Researcher: How does a binder cover exposed hydrophobic side chains while accommodating the charged and polar groups beside them? That is the problem at this site on a response regulatory domain-containing protein.

The target sequence is MRIVLAEDNDILRKSLSFFLESKGYNVDQFSDGKDALGAIKNNSYDLILTDINMPGISGMEITQYVRQTLNLDIPVIILTSSGVEQTELDSFDIGANEFIAKPVSPAVLLVRINKLLNVRA

The starting minibinder is MGEPVRELARAMRRYVRENPTEEKRDALRRLRDALRNGGDLARTIMEVSRVIYHVLRDSEFGDFLLNFFFLYFAGMMTKEEAIEALERVLEEF

Predicted complex (target, then binder):
Amino acid sequence: MRIVLAEDNDILRKSLSFFLESKGYNVDQFSDGKDALGAIKNNSYDLILTDINMPGISGMEITQYVRQTLNLDIPVIILTSSGVEQTELDSFDIGANEFIAKPVSPAVLLVRINKLLNVRA
Amino acid sequence: MGEPVRELARAMRRYVRENPTEEKRDALRRLRDALRNGGDLARTIMEVSRVIYHVLRDSEFGDFLLNFFFLYFAGMMTKEEAIEALERVLEEF
Repeated sequence: MRIVLAEDNDILRKSLSFFLESKGYNVDQFSDGKDALGAIKNNSYDLILTDINMPGISGMEITQYVRQTLNLDIPVIILTSSGVEQTELDSFDIGANEFIAKPVSPAVLLVRINKLLNVRA
Repeated sequence: MGEPVRELARAMRRYVRENPTEEKRDALRRLRDALRNGGDLARTIMEVSRVIYHVLRDSEFGDFLLNFFFLYFAGMMTKEEAIEALERVLEEF
């Protein structure tokens, strides 16, 4: 299972990657939405975990591109500190599968990922 | 204690030293006590972090707390190492 992790906070990105790898996932991590989208265009991934706010292309724009331009059904989880209800509604309108306003416990994040991948933790 | 854990601890101590508040001190104490006393750690993480993110609107400190616990649940530190790291951050107050 290969996950795209798009998060510009270096410490959070590394911590999430270590956690997910400890659970058996292969994680390609990106601090820049443009680099993340480039990887999605050139590789096969099983899930996208992205923040909204990143340099270059936002997580919303990544989701929109994946759904509308690439026509892919890859599960997308938005994990962000921006928990405004309208943002959550907008993310689902463009095709995100989960919207998680921080904080989230490691156990809950894993359950959400496993639910979308149909893989038990 | 591995390098990602040491890097996180150093960054947390620096941030706290520059931005001390009683709420941050209380948050760290609650997490340390939950680790020591066998409380519901997941519930405590969520309660403390919600205050940090949404009441105090300090997403940087919230991210530090979240990172700390992702590393803990990844097996990168023991319970004793986690308590010690939190105590070192608490010394900055």

Modeller: The structures and outcomes here are all predictions, with no binding measurements behind them. Each variant is compared with the reference, the best design so far.

Researcher: What does Leu66 to Met do in binder helix 4?

Modeller: It gives a predicted gain and becomes the reference. Methionine keeps leucine's contacts with target Lys102 and Pro103 and adds Leu12, perhaps because its flexible chain reaches farther.

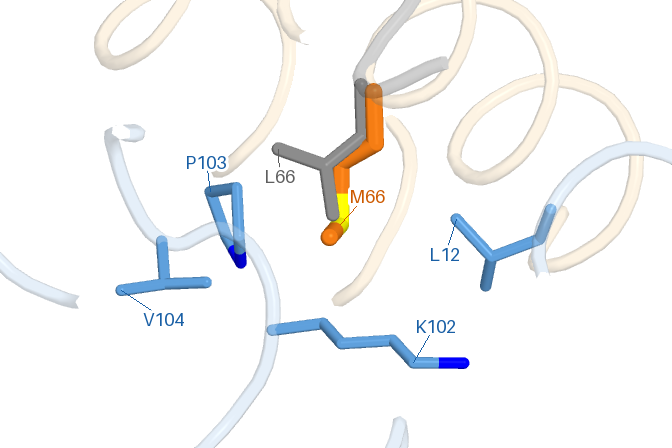
Leu66 to Met, with the old side chain gray, the new one orange, and target Leu12, Lys102 and Pro103 blue. Throughout, dashed lines are the polar contacts of just the one model drawn; the text goes by what most predictions agree on, which may be fewer bonds.

Researcher: Ser49 to Tyr in helix 3, with Asp63 to Ala in helix 4?

Modeller: Predicted binding is reduced, with no reliable placement. Ser49 touched target Pro103, while Asp63 hydrogen-bonded to target Asn9 and formed a salt bridge with Lys102. Either tyrosine's bulk or the loss of those polar bonds could be responsible.

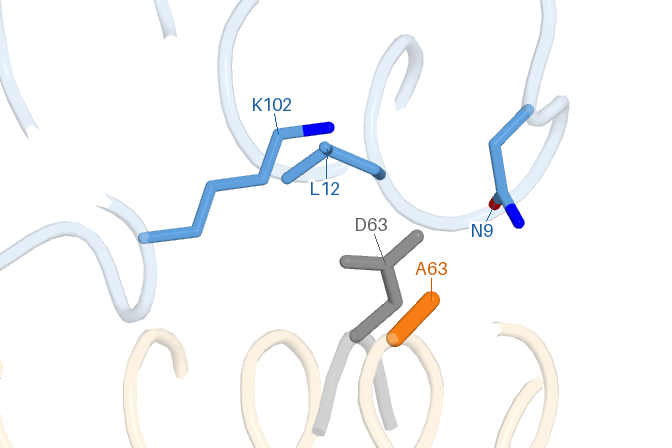
Asp63 to Ala beside target Asn9, Leu12 and Lys102.

Researcher: Ser49 to Asp, with Phe70 to Asp in helix 4?

Modeller: The calculation strongly disfavors them and leaves the pose unresolved. Phe70 lay against target Ser15, Leu16, Phe19, Pro106 and Leu109. A carboxylate probably suits that largely nonpolar patch poorly, though Asp49 may contribute.

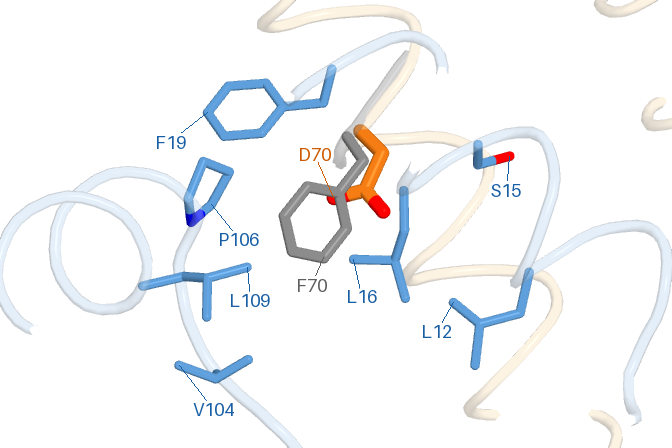
Phe70 to Asp, laid onto the reference pose near target Leu16, Phe19 and Pro106.

Researcher: Tyr53 to Leu in helix 3, with Phe70 to Leu?

Modeller: That is a large predicted loss, with uncertain geometry. Tyr53 covered target Ser81, Lys102 and Pro103. Both replacements are hydrophobic, suggesting that ring size or shape matters at one position or both.

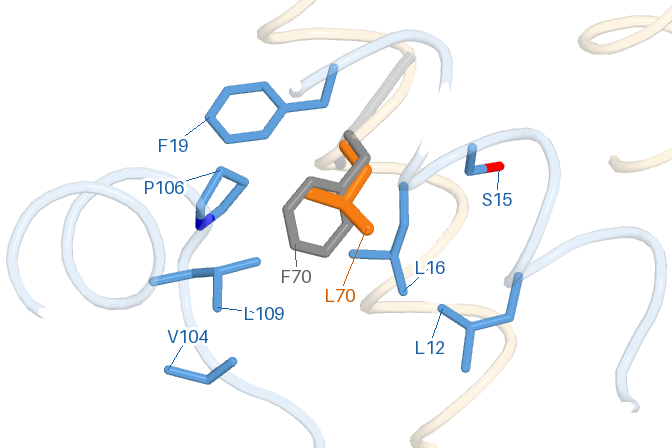
Phe70 to Leu beside target Leu16, Phe19 and Pro106.

Researcher: Leu8 to Tyr in helix 1, with Phe70 to Asn?

Modeller: The modelled interface deteriorates sharply, and no clear arrangement emerges. Leu8 touched target Ile11. A small amide plausibly cannot replace Phe70's packing, but the two effects are not separated.

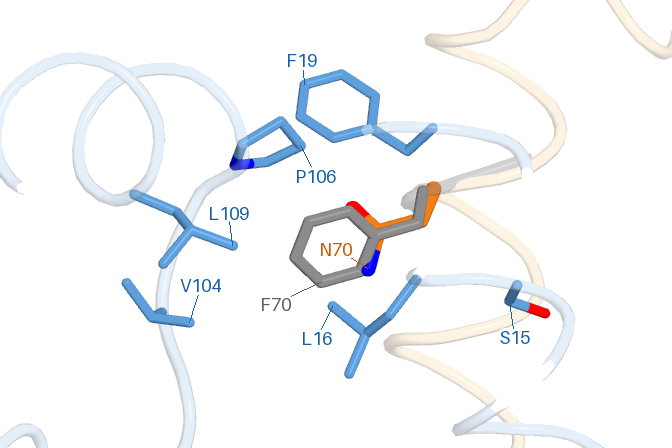
Phe70 to Asn, laid onto the reference pose near target Leu16, Phe19 and Leu109.

Researcher: Phe64 to Trp and Phe69 to Ile, both in helix 4?

Modeller: This variant is predicted to bind worse. Phe64 only grazed target Ile11, while Phe69 met target Ser105 and Pro106. Without a dependable new pose, the contacts do not identify the cause.

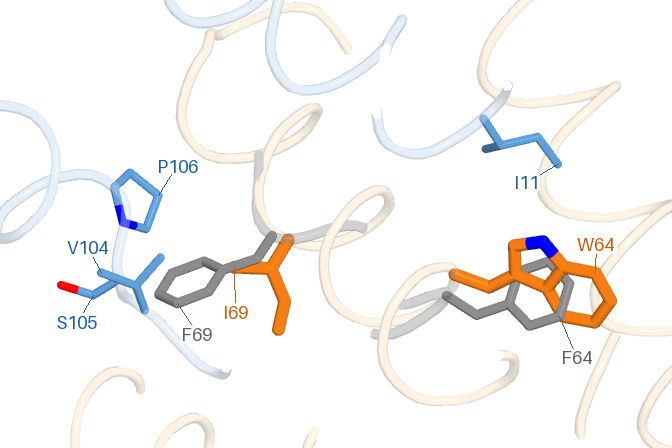
Phe64 to Trp and Phe69 to Ile, laid onto the reference pose near target Ile11, Ser105 and Pro106.

Researcher: Phe70 to Glu alone?

Modeller: Predicted binding is greatly reduced, and the binder has no settled position. This isolates position 70, where the likely cost is exchanging broad aromatic contact for a charge against nonpolar side chains.

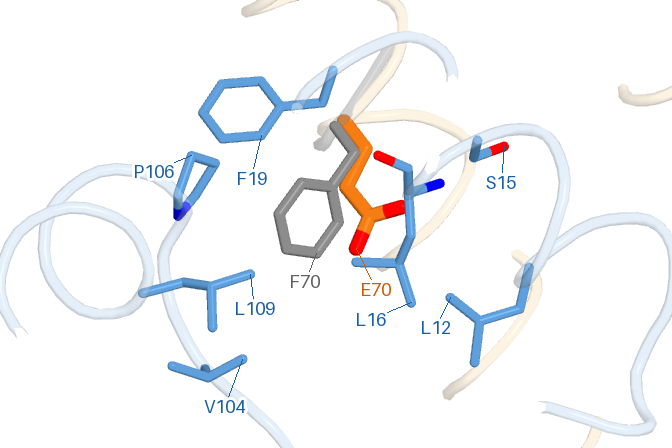
Phe70 to Glu, laid onto the reference pose near target Leu16, Phe19 and Leu109.

Researcher: Met66 to Val, with Phe73 to Leu in helix 4?

Modeller: The pair is disfavored by the calculation, and its contacts are uncertain. Met66 spanned target Leu12, Lys102 and Pro103, and Phe73 touched target Pro106. Either smaller replacement might fall short of its partners.

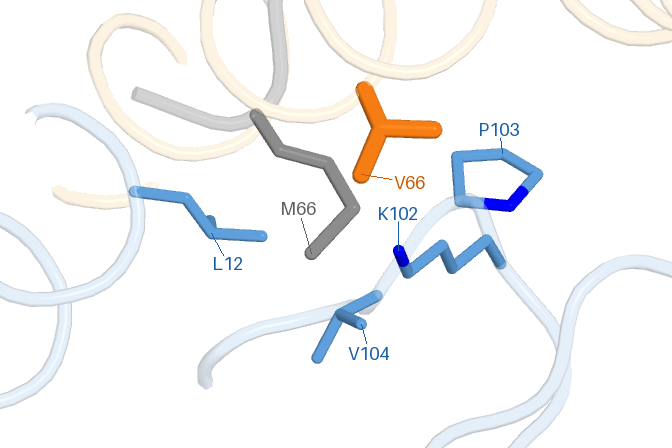
Met66 to Val beside target Leu12, Lys102 and Pro103.

Researcher: Arg50 to Val in helix 3?

Modeller: It brings a large predicted loss and no trustworthy pose. Arginine's contact with target Pro103 hardly explains so much. Valine's shorter reach or lower helix propensity may matter.

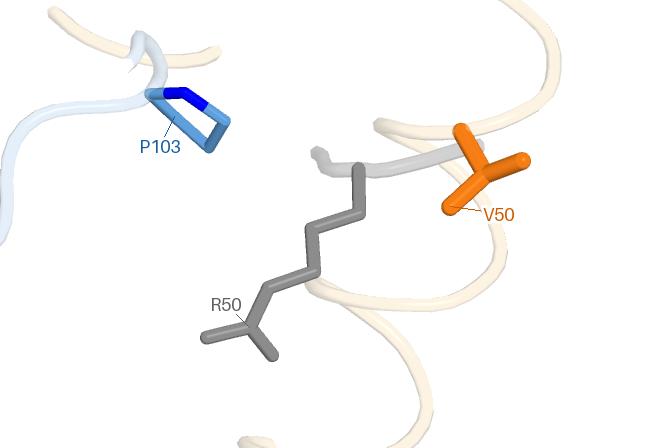
Arg50 to Val beside target Pro103.

Researcher: Arg50 to Leu, with His54 to Asp in the same helix?

Modeller: The variant is predicted to bind far worse and cannot be placed reliably. His54 hydrogen-bonded to the backbone of target Lys102, which aspartate may not manage. Leucine suits helices, so helix propensity alone is unlikely to explain both Arg50 variants.

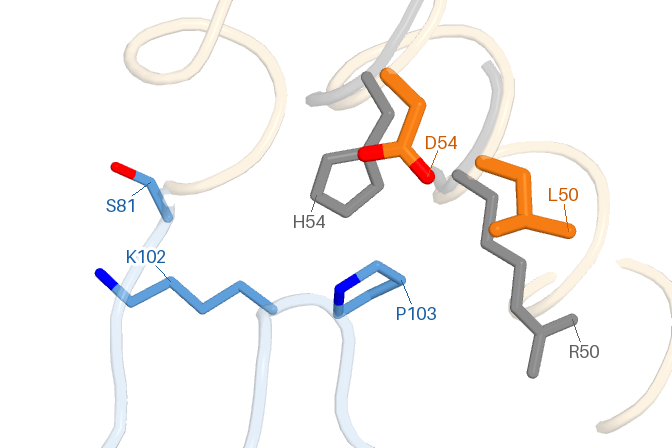
Arg50 to Leu and His54 to Asp, laid onto the reference pose near target Ser81, Lys102 and Pro103.

Researcher: Asp63 to Pro?

Modeller: The modelled interface deteriorates, leaving the pose in doubt. Asp63 sat near the like charge of target Glu7, but any relief seems outweighed by losing its bonds to target Asn9 and Lys102. Proline may also distort the helix.

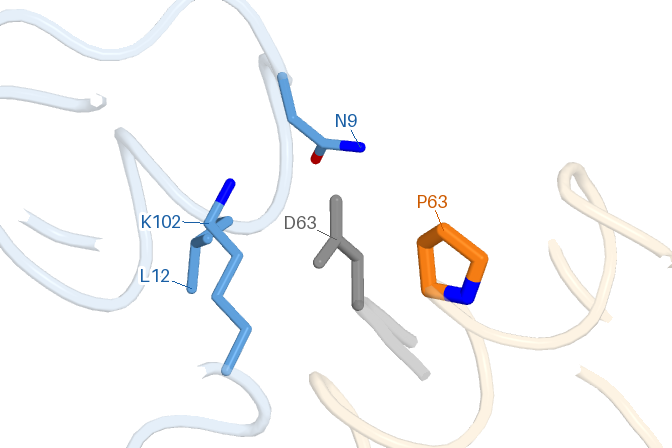
Asp63 to Pro beside target Asn9, Leu12 and Lys102.

Researcher: Glu7 to Lys in binder helix 1, with Tyr53 to Ile?

Modeller: Predicted binding falls steeply, with no well-defined complex. Binder Glu7 formed a salt bridge with target Lys14, which lysine would probably repel. Isoleucine also removes the ring that lay over target Lys102 and Pro103, so either substitution could dominate.

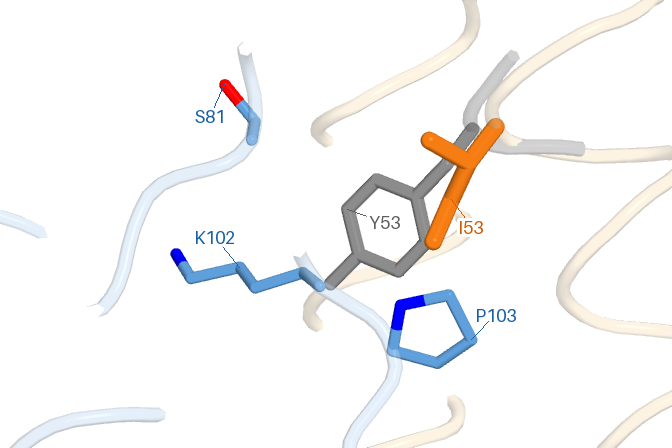
Tyr53 to Ile, laid onto the reference pose near target Ser81, Lys102 and Pro103.

Researcher: Asn67 to Ser and Leu71 to Phe, in helix 4?

Modeller: Together they give a large predicted gain and join Met66 in the reference. Serine keeps asparagine's contact with target Ile11 and its hydrogen bond to the Leu12 backbone, but loses the one to Ser15. Where Leu71 met only target Ser15, Phe71 also reaches Lys14 and Phe18, and binder Phe70 now touches target Val104. Wider aromatic coverage beside a smaller neighbor may seat the helix better, though neither substitution can be credited alone.

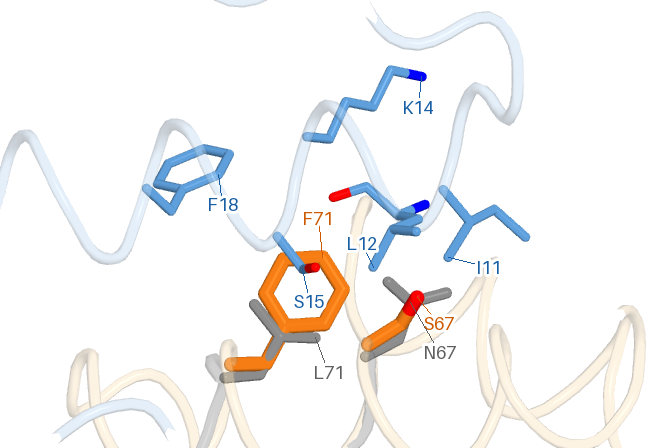
Asn67 to Ser and Leu71 to Phe beside target Ile11, Leu12, Lys14, Ser15 and Phe18.

Researcher: Phe69 to Tyr?

Modeller: Predicted binding is essentially unchanged, so Phe69 stays. In this reference it only brushes target Pro106. Tyrosine rests against both Ser105 and Pro106, without evident benefit.

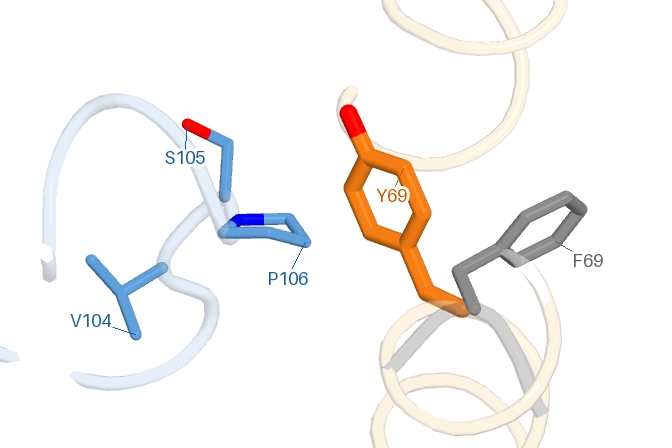
Phe69 to Tyr beside target Val104, Ser105 and Pro106.

Researcher: Phe70 to Ser?

Modeller: This is a predicted loss. Serine retains only target Ser15, giving up Leu16, Phe19, Val104, Pro106 and Leu109, and binder Met66 loses target Pro103. The ring appears to fill a space that serine cannot.

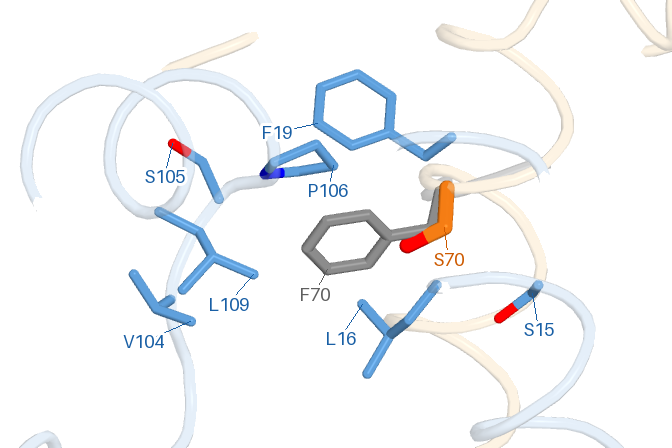
Phe70 to Ser beside target Ser15, Leu16, Phe19 and Pro106.

Researcher: Ile45 to Phe in helix 3?

Modeller: The modelled interface improves, and the substitution is kept. Isoleucine made no consistent target contact, whereas phenylalanine reaches target Pro103, and binder Phe70 adds target Ser105. Aromatic rings often pack well against proline, which may explain the gain.

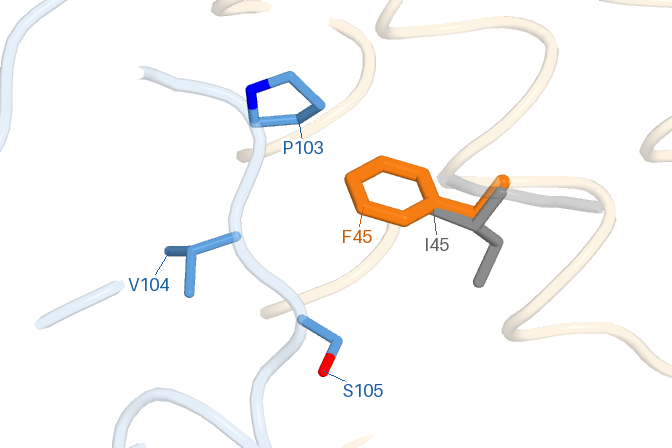
Ile45 to Phe beside target Pro103, Val104 and Ser105.

Researcher: Which design ranks best overall?

Modeller: The one carrying Phe45, Met66, Ser67 and Phe71, which has a confidently modelled interface and is predicted to bind far better than the start.

Its sequence is MGEPVRELARAMRRYVRENPTEEKRDALRRLRDALRNGGDLARTFMEVSRVIYHVLRDSEFGDFLMSFFFFYFAGMMTKEEAIEALERVLEEF

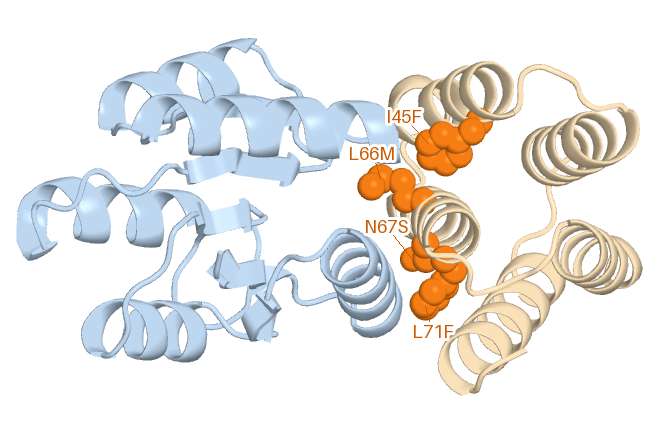
The final complex, with the target pale blue, the binder pale orange and side chains that differ from the start as orange spheres.

Researcher: What does this target want from a binder?

Modeller: The predictions favor broad hydrophobic coverage with polar bonds alongside. Binder Phe70 covers the patch around target Leu16, Phe19 and Pro106, Phe45 meets target Pro103, and flexible Met66 reaches target Leu12. A small Ser67 and an aromatic Phe71 are favored as a pair.

They also favor keeping the binder's long Arg50 and acidic Asp63. The case for its aromatic Tyr53, hydrogen-bonding His54 and acidic Glu7 is less certain, resting on paired substitutions. Avoid small polar or acidic residues at binder position 70, valine at 50 and proline at 63.